Designing a minibinder against a Penicillium catalase core domain-containing protein

The target is a catalase core domain-containing protein from Penicillium.

Target sequence: MQGTVSIHQGPYESIPENASPGLRFLTRFLPAMDSVNPTQDPVDSFFKSNASIIIGSNPSKPVQPATHYESQSRFLSHFHRHIHMAWDMDLTNTNLNTVDSNTTGESQHPLDRPEADAQNPYPLIRYSVMFEATSEAIFKDDPDQFPVKTREFNVLELEGTSDADLRIIQMRIFFDTKPIQARAASLTKSSAYGESQRETQAD

Starting binder sequence: SSEEVDNVNAIIEVMEDILDQRRDLIKLLKRLIKAAGDDPEVVEILEDFLEDETEQFKEIKPFLKPYIKELRKRGKNDSLVIKVT

Modelled complex:
């Protein structure tokens, strides 16, 4: 069990019910995280209370999960992650901060996992789940309802007392910000001129 | 098993392809900046993009290394179990 690595190729909707715990976590988490309707699927319940989201290269300014989701649901009419490949690793007895003495030149990972509570007397299970996806976002204010596609890579560090109790202790999202920023800027200019002006001369 | 090693290598290849694609994009942006050299508005846009991509690459590469190392270690372990769906 501890050496297990599980791989899924395809959308998260096709992850089977008997998949490994990290992949099954995606089947619950991603529909909630992709929802732009802040109803009865609270994204907070998937995170530990001190968990953080780190977006891109800014590890010094972690984002609170509720803040990230609220911003997404406030500005978007649609969001969906199309997973290309996902995999999980059981890390229960693996310390990624421990360097193999034969692996010269490799630095310790500075944010392998937060040291939330080293005094816990009960062993915790840990999984790392990673996926590559293309996300599709549509702004509420976009009169054309244009889908903005962005490539992203995500790493979720999970911890729990059982497979059913896994929660995120850290989520890191690497994505290309340019498509989202370009569309947002275009919508701001259109609002300033009224909506009849289109920016067909992009530059 | 040999099939299990191949599957671990496939994951590592995805992670390395992510790094290679970003490295190639950085190289392309540098070439595009040189080609656009007389257009300061285009150069400014490309330099901002290059800075963002370079900063992300500096973070993602060392972040992925421990995971790649662990995957390679598990690929050599006879007790490794790999499941593909």
């Amino acid at each position: 069990m501890q050496g297990t690595v599980s791989i899924h190729q395809g959308p998260y909707e096709s992850i089977p019910e008997n998949a490994s715990p990290g992949l099954r976590f995606l089947t619950r988490f991603l529909p909630a995280m992709d929802s732009v309707n802040p109803t009865q699927d609270p994204v907070d319940s998937f995170f530990k209370s001190n968990a953080s989201i780190i977006i891109g290269s800014n590890p010094s300014k972690p984002v609170q999960p509720a803040t990230h989701y609220e911003s997404q649901s406030r500005f978007l009419s649609h969001f969906h992650r199309h997973i290309h490949m996902a995999w999980d690793m059981d890390l229960t007895n693996t310390n990624l901060n421990t360097v193999d003495s034969n692996t010269t030149g490799e630095s310790q990972h500075p944010l392998d996992r937060p040291e939330a509570d080293a005094q816990n007397p009960y062993p915790l299970i840990r999984y790392s789940v990673m996926f590559e996806a293309t996300s599709e976002a549509i702004f509420k204010d976009d009169p054309d309802q244009f889908p903005v596609k962005t490539r992203e890579f995500n790493v979720l560090e999970l911890e729990g007392t059982s497979d059913a109790d896994l929660r995120i202790i850290q989520m890191r999202i690497f994505f290309d910000t340019k498509p989202i920023q370009a569309r947002a800027a275009s919508l701001t200019k259109s609002s300033a001129y009224g909506e009849s002006q289109r920016e067909t001369q992009a530059d | 098993s040999s099939e299990e090693v191949d599957n671990v290598n496939a994951i590592i290849e995805v992670m390395e392809d992510i790094l290679d694609q970003r490295r190639d994009l950085i190289k392309l942006l540098k070439r595009l900046i040189k080609a656009a050299g007389d257009d300061p508005e285009v150069v400014e846009i490309l330099e901002d993009f290059l800075e963002d991509e370079t900063e992300q690459f500096k973070e993602i590469k060392p972040f992925l290394k421990p995971y790649i190392k662990e995957l390679r270690k598990r690929g050599k372990n006879d007790s490794l179990v790999i499941k593909v769906t």

All structures and outcomes here come from computational predictions of the interface, not from measurements.

Q: The binder's Ile11 rests on target Ile7 and Trp87, and its Phe63 on target Val155, Arg172 and Phe174. Its Arg74 hydrogen-bonds to target Gln2, Asp90 and Thr94. Do tyrosine in place of Ile11, lysine in place of Phe63 and glutamate in place of Arg74 improve binding?

A: No, predicted binding is far worse than for the starting design. The variant has no reliable placement on the target. Crowding and new charges on hydrophobic patches are plausible causes, but the substitutions cannot be judged separately.

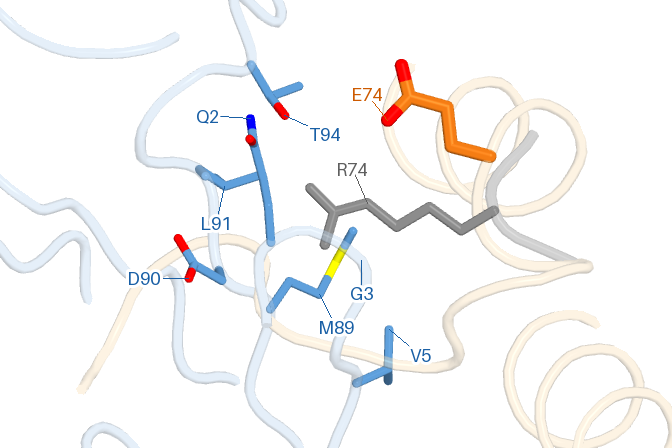
Glutamate (orange) in place of Arg74 (gray), overlaid on the earlier pose, with target residues (blue) including Met89, Asp90 and Thr94. Here and below, any dashes link polar atoms that lie close in one sampled model; the discussion ignores those that don't recur across predictions.

Q: The binder's Tyr67 lies against target Leu96 and Met130 and hydrogen-bonds to target Glu157. Is histidine in place of Tyr67 a neutral change?

A: No, it is predicted to be detrimental. Histidine touches target Met89, Leu96 and Met130 and hydrogen-bonds to target Ser128, but the bond to Glu157 is gone, as are some contacts elsewhere. The smaller ring probably cannot match the reach of tyrosine's hydroxyl.

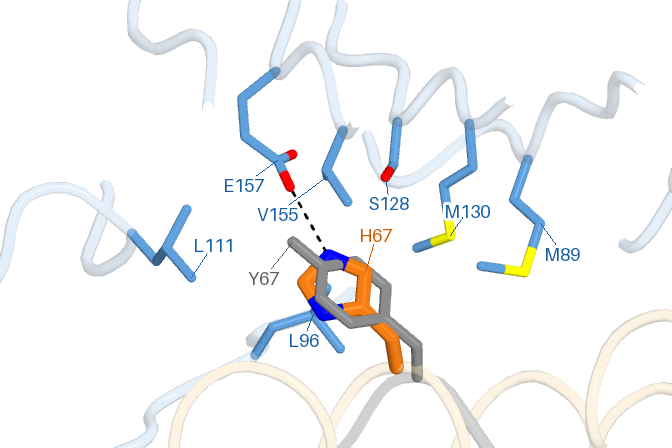
Histidine in place of Tyr67, with target Leu96, Ser128, Met130 and Glu157.

Q: The binder's Asp48, in the second helix, makes no lasting contact with the target. How would alanine in place of Asp48 change engagement?

A: It strengthens predicted engagement, and this variant becomes the running best. Alanine makes no lasting contact either, but binder Glu53 gains a salt bridge to target Lys178. Removing a nearby negative charge may favor that pairing.

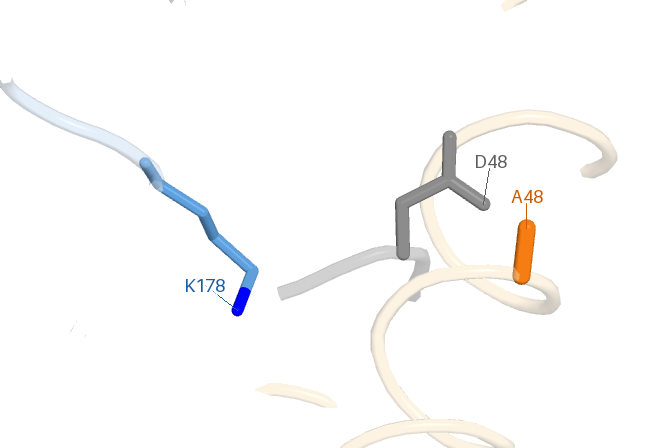
Alanine in place of Asp48, with target Lys178.

Q: The binder's Arg22 grazes target Phe174 and Phe175, its Glu70 lies against target Met89, Thr94 and Leu96, and its loop residue Asp78 has no regular partner. Do phenylalanine in place of Arg22, lysine in place of Glu70 and histidine in place of Asp78 improve binding?

A: No, they make predicted binding far worse. Lys70 only brushes target Leu111, while the other new side chains hold no contact. Losing Glu70's packing is a plausible cause, though this variant does not isolate it.

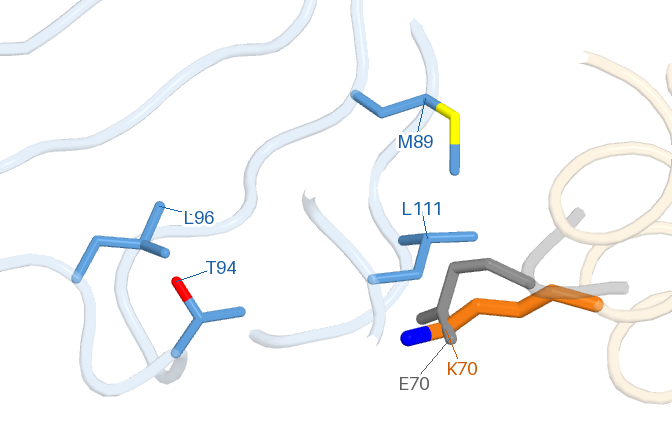
Lysine in place of Glu70, with target Met89, Thr94, Leu96 and Leu111.

Q: The binder's Ile11 sits on target Ile7 and Trp87, its Glu59 skims target Ser57 and Pro59, and its Tyr67 hydrogen-bonds to target Thr98 and Glu157. Is it neutral to put methionine in place of Ile11, glutamine in place of Glu59 and tryptophan in place of Tyr67?

A: No, it is highly detrimental in the prediction, which yields no dependable complex. Tryptophan is bulkier than tyrosine and lacks its hydroxyl, so it may fit poorly, but the other substitutions could contribute.

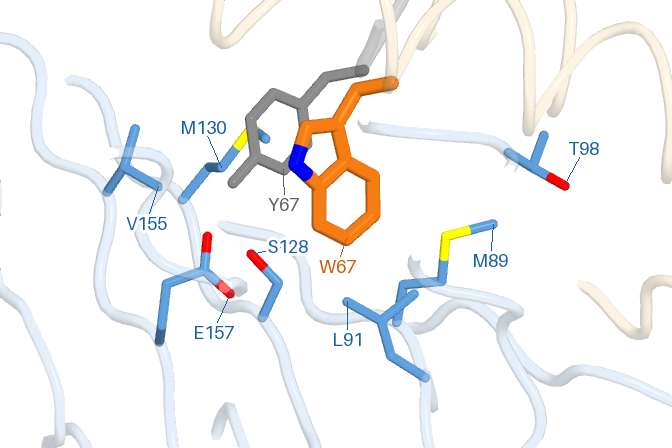
Tryptophan in place of Tyr67, with target Thr98, Met130 and Glu157.

Q: In the binder's first helix, Ile11 contacts target Ile7 and Trp87, Arg22 grazes target Phe174 and Phe175, and Lys34 has no regular partner. How would valine in place of Ile11, phenylalanine in place of Arg22 and glutamate in place of Lys34 change engagement?

A: They strengthen modelled engagement, and all three join Ala48 in the running best. Val11 keeps the old contacts and adds target Met85, while Phe22 and Glu34 hold none. Binder Gln56 gains a hydrogen bond to the backbone of target Phe175. The smaller valine may let the helix settle better, but the credit belongs to the set.

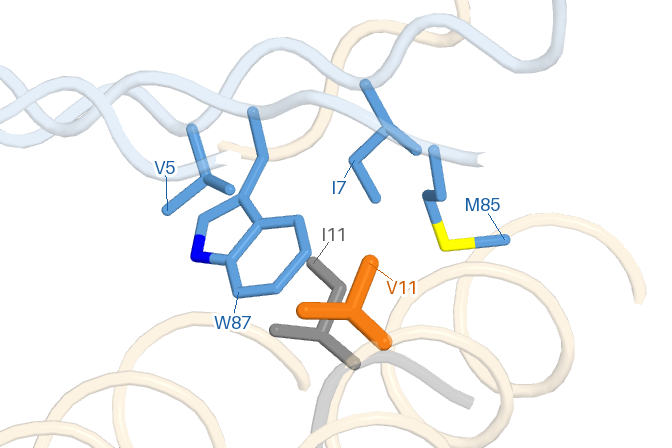
Valine in place of Ile11, with target Val5, Ile7, Met85 and Trp87.

Q: The binder's Phe63 meets target Thr98, Val155 and Arg172, and its Glu70 meets target Met89, Thr94 and Leu96. Its strand residue Ile82 makes backbone hydrogen bonds with target Val5 and Ile7. Do leucine in place of Phe63, phenylalanine in place of Glu70 and arginine in place of Ile82 improve binding?

A: No, the computed effect is roughly neutral, and they are not kept. The binder shifts, with Leu63 on target Val155, Arg172 and Phe174, Phe70 on target Gly3, and Arg82 disengaged. Leucine probably preserves much of the ring's hydrophobic role.

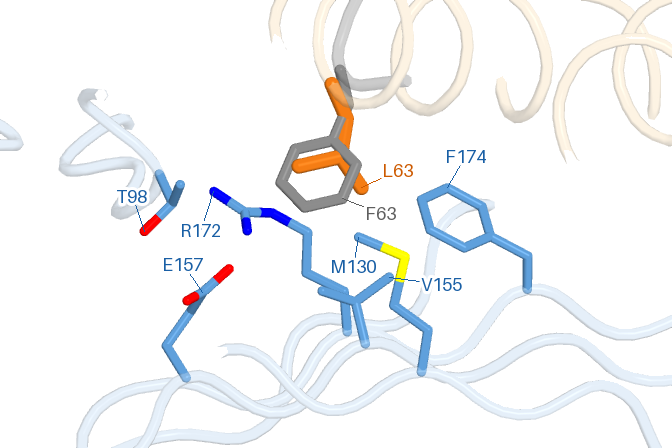
Leucine in place of Phe63, with target Thr98, Val155, Arg172 and Phe174.

Q: The binder's Val11 nestles among target Ile7, Met85 and Trp87, its Gln21 hydrogen-bonds to target Arg151, and its Pro66 touches target Thr98. Are aspartate in place of Val11, tyrosine in place of Gln21 and histidine in place of Pro66 neutral for binding?

A: No, they are predicted to be very harmful, and no convincing bound arrangement emerges. Burying aspartate among nonpolar groups is usually costly, which could explain the result, although the other substitutions may share the blame.

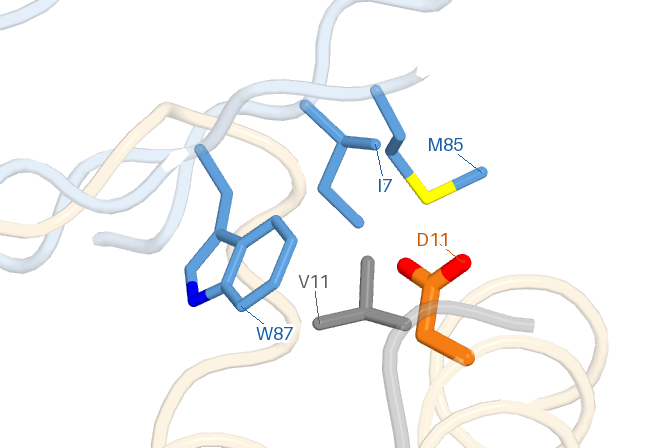
Aspartate in place of Val11, overlaid on the earlier pose, with target Ile7, Met85 and Trp87.

Q: The binder's Val8 brushes target Ile7, and its Leu64 presses on target Met130 and Phe153. Its Arg74 hydrogen-bonds to target Thr94 and the backbone of target Gly3, Thr4 and Asp90. How would proline in place of Val8, alanine in place of Leu64 and valine in place of Arg74 change engagement?

A: They greatly weaken predicted engagement, leaving the binder's position uncertain. Each could do harm: proline tends to disrupt helices, alanine covers less hydrophobic surface, and valine's side chain cannot form hydrogen bonds.

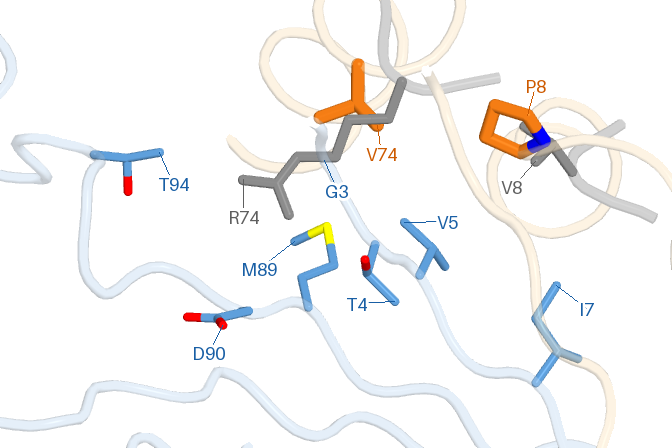
Valine in place of Arg74 and proline in place of Val8, with target Gly3, Thr4, Ile7, Asp90 and Thr94.

Q: The binder's Asn7, in the first helix, makes only glancing contact with target Ile7. Does glycine in place of Asn7 improve binding?

A: No, it is roughly neutral in the prediction, and the running best stands. Glycine makes the same faint contact, suggesting that the asparagine side chain adds little.

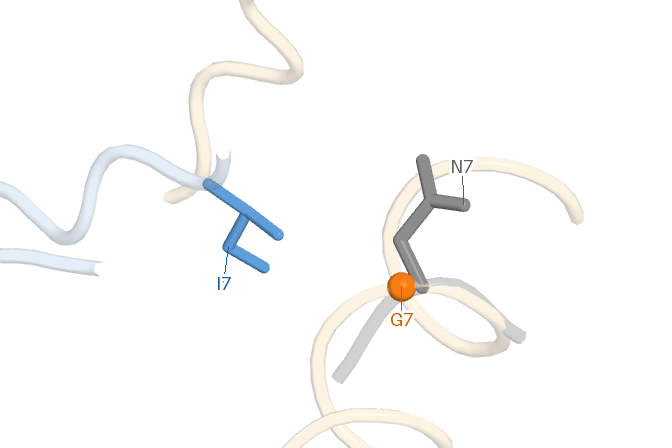
Glycine in place of Asn7, with target Ile7.

Q: The binder's Glu59, in the second helix, touches target Pro59 and Phe174 and forms a salt bridge with target Arg172. Is alanine in place of Glu59 a neutral change?

A: Yes, predicted binding is about the same, and Glu59 stays. Alanine touches target Ser57, and binder Phe63 gains contact with target Phe174. That packing may offset the lost salt bridge, or the bridge may be worth little.

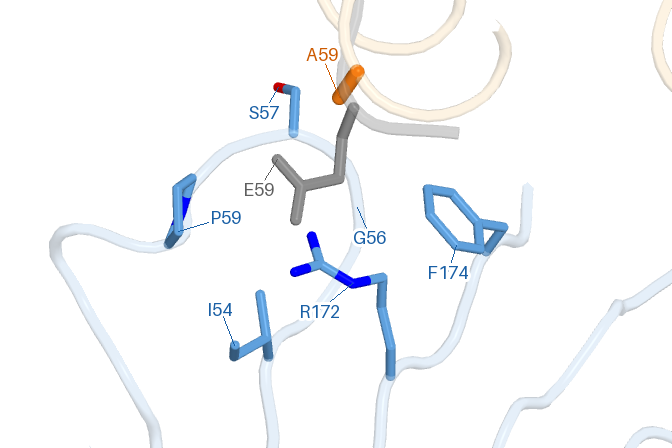
Alanine in place of Glu59, with target Ser57, Pro59, Arg172 and Phe174.

Q: The binder's Glu70, late in the second helix, lies against target Met89, Thr94 and Leu96. How would lysine in place of Glu70, on its own, change engagement?

A: It sharply weakens modelled engagement. Lysine leaves that patch for target Leu111, and binder Phe63, Pro66 and Tyr67 pick up target His109. The reversed charge seems to favor a poorer local arrangement, and it could account for the earlier loss in the variant containing Lys70.

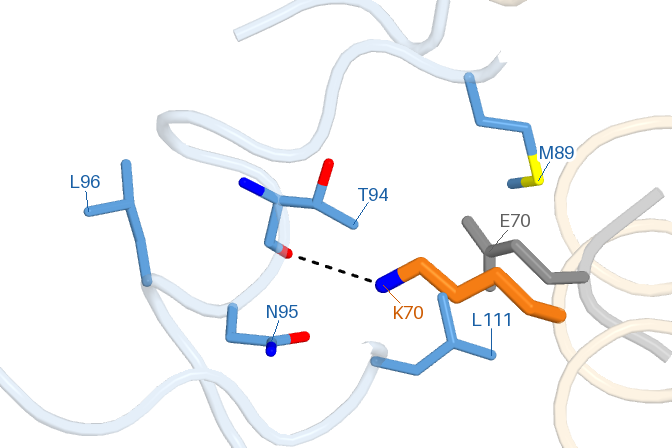
Lysine in place of Glu70, with target Met89, Thr94, Asn95, Leu96 and Leu111.

Q: At the same site, against target Met89, Thr94 and Leu96, does aspartate in place of the binder's Glu70 improve binding?

A: No, it makes predicted binding worse. Aspartate only skims target Met89 and Leu111, and binder Phe63 again trades target Thr98 for His109. Since the charge is unchanged, glutamate's extra length probably matters for reaching the patch.

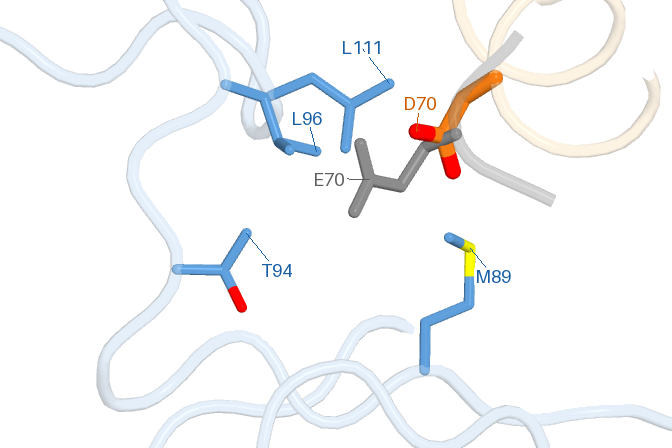
Aspartate in place of Glu70, with target Met89, Thr94, Leu96 and Leu111.

Q: The binder's Val14 contacts target Met85, Trp87 and Glu132. Its Gln56 touches target Gly56 and Ser57 and hydrogen-bonds to the backbone of target Phe175, while its Lys83 grazes target Ile7 and Gln9. Are isoleucine in place of Val14, glutamate in place of Gln56 and glutamine in place of Lys83 neutral?

A: Yes, together they are computed to be about neutral, and none is kept. Ile14 and Glu56 retain the packing, but the bond to Phe175 disappears. Gln83 touches target Ala19 and hydrogen-bonds to the backbone of target Ile7 and Ser20, so gains and losses may cancel.

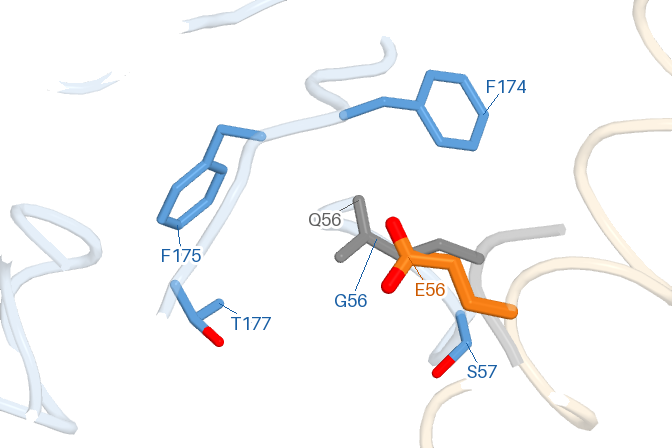
Glutamate in place of Gln56, with target Gly56, Ser57 and Phe175.

Q: The binder's Ile82 touches target Thr4 and pairs through its backbone with target Val5 and Ile7. How would aspartate in place of Ile82 change engagement?

A: It leaves predicted engagement about unchanged, and Ile82 stays. Aspartate holds no contact, but binder Asn7 and Val8 gain contacts on the same target strand, which may compensate.

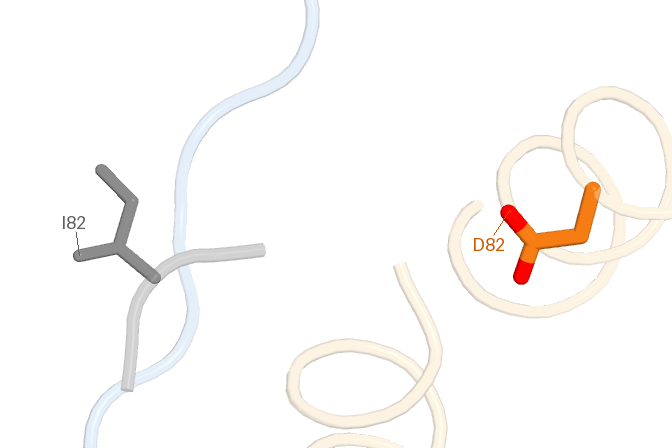
Aspartate in place of Ile82, with the old binder overlaid on the new pose and no target residue near enough to draw.

Q: The binder's Tyr67 sits among target Met89, Leu96, Thr98, Ser128 and Met130, hydrogen-bonding to target Thr98 and Glu157. Does glutamate in place of Tyr67 improve binding?

A: No, predicted binding is far worse, with no trustworthy placement of the binder. The likely reason is that glutamate removes the ring from a largely hydrophobic pocket and brings a negative charge toward target Glu157.

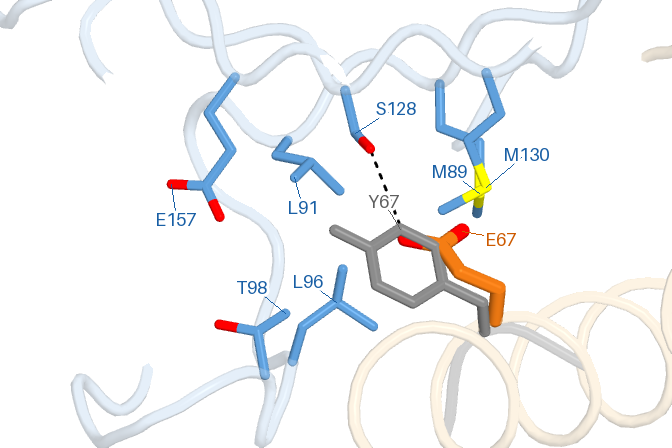
Glutamate in place of Tyr67, with target Met89, Leu96, Thr98, Met130 and Glu157.

Q: The binder's Glu55, in the second helix, leans on target Ser57. Is lysine in place of Glu55 a neutral change?

A: Yes, it is about neutral in the prediction and is not carried forward. Lysine leans on the same serine, so this contact appears indifferent to the sign of the charge.

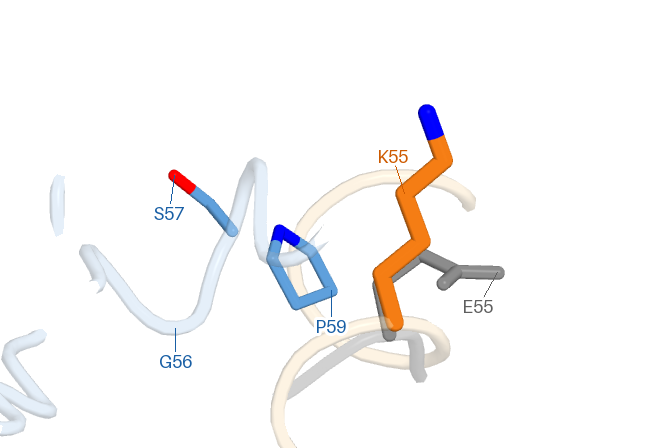
Lysine in place of Glu55, with target Gly56, Ser57 and Pro59.

Q: The binder's Leu25, in the first helix, brushes target Lys178. Its loop residue Leu80 makes a backbone hydrogen bond with target Val5, and its strand residue Lys83 grazes target Ile7 and Gln9. How would asparagine in place of Leu25, lysine in place of Leu80 and isoleucine in place of Lys83 change engagement?

A: They greatly strengthen predicted engagement, and this variant becomes the running best. Asn25 still brushes target Lys178, Lys80 skims target Gln2 and Gly3, and Ile83 pairs through its backbone with target Val5 and Ile7. Binder Asp17 gains a salt bridge to target Arg151, and binder Asp52 a hydrogen bond to target Gln181. Isoleucine's preference for strands may help align the pairing, but no substitution is tested alone, and the local contacts do not explain the distant gains.

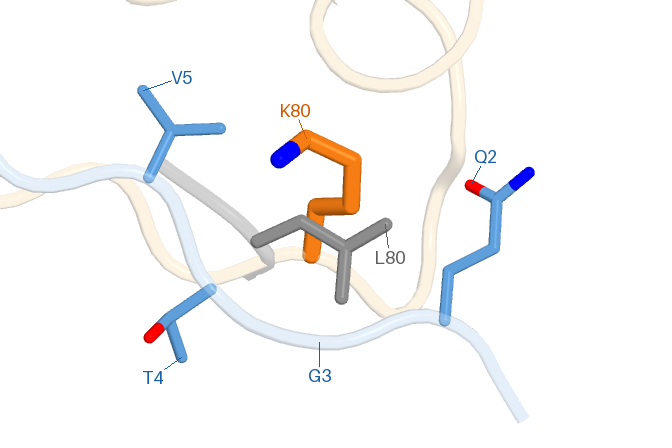
Lysine in place of Leu80, with target Gln2, Gly3, Thr4 and Val5.

That variant is the overall best, with predicted binding far better than at the start. It carries Val11, Phe22, Asn25, Glu34, Ala48, Lys80 and Ile83.

Final binder sequence: SSEEVDNVNAVIEVMEDILDQFRDNIKLLKRLIEAAGDDPEVVEILEAFLEDETEQFKEIKPFLKPYIKELRKRGKNDSKVIIVT

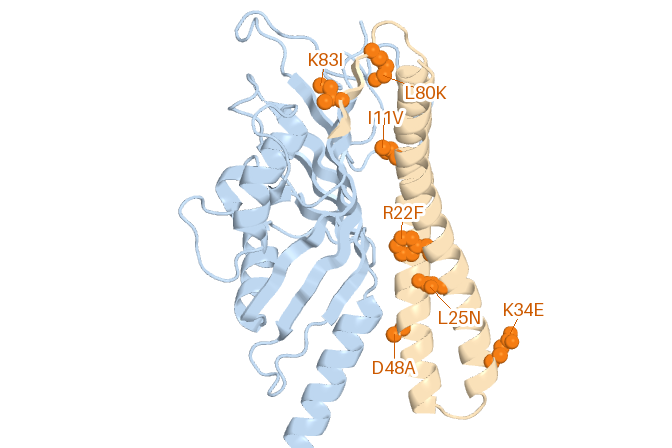
The whole final complex, with the target pale blue, the binder pale orange and side chains that differ from the start as orange spheres.

The predictions favor a binder that covers the target's hydrophobic strands with two helices and pairs a short strand with target Val5 through Gln9. On the first helix, they favor nonpolar side chains at 11, 14, 15 and 18, facing target Ile7, Met85, Trp87 and Phe153, with Asp17 and Gln21 as polar partners for target Arg151. The best design's strand pairs through the backbone of Val81, Ile83 and Thr85, all beta-branched residues suited to that shape.

On the second helix, the clearest preferences are Tyr67, whose ring fills a pocket while its hydroxyl reaches target Glu157, and Glu70, long enough to lie on target Met89, Thr94 and Leu96. Hydrophobic residues at 60, 63 and 64 and the hydrogen bonds of Arg74 also appear useful, though none is tested alone. Binder positions 7, 55, 59 and 82 tolerate the single substitutions tried, and alanine is favored over aspartate at 48.

The predictions argue against histidine or glutamate at 67 and lysine or aspartate at 70. Less certainly, because the evidence comes from combined substitutions, they also disfavor a charge or bulky side chain at 11, proline in the first helix and the loss of Arg74.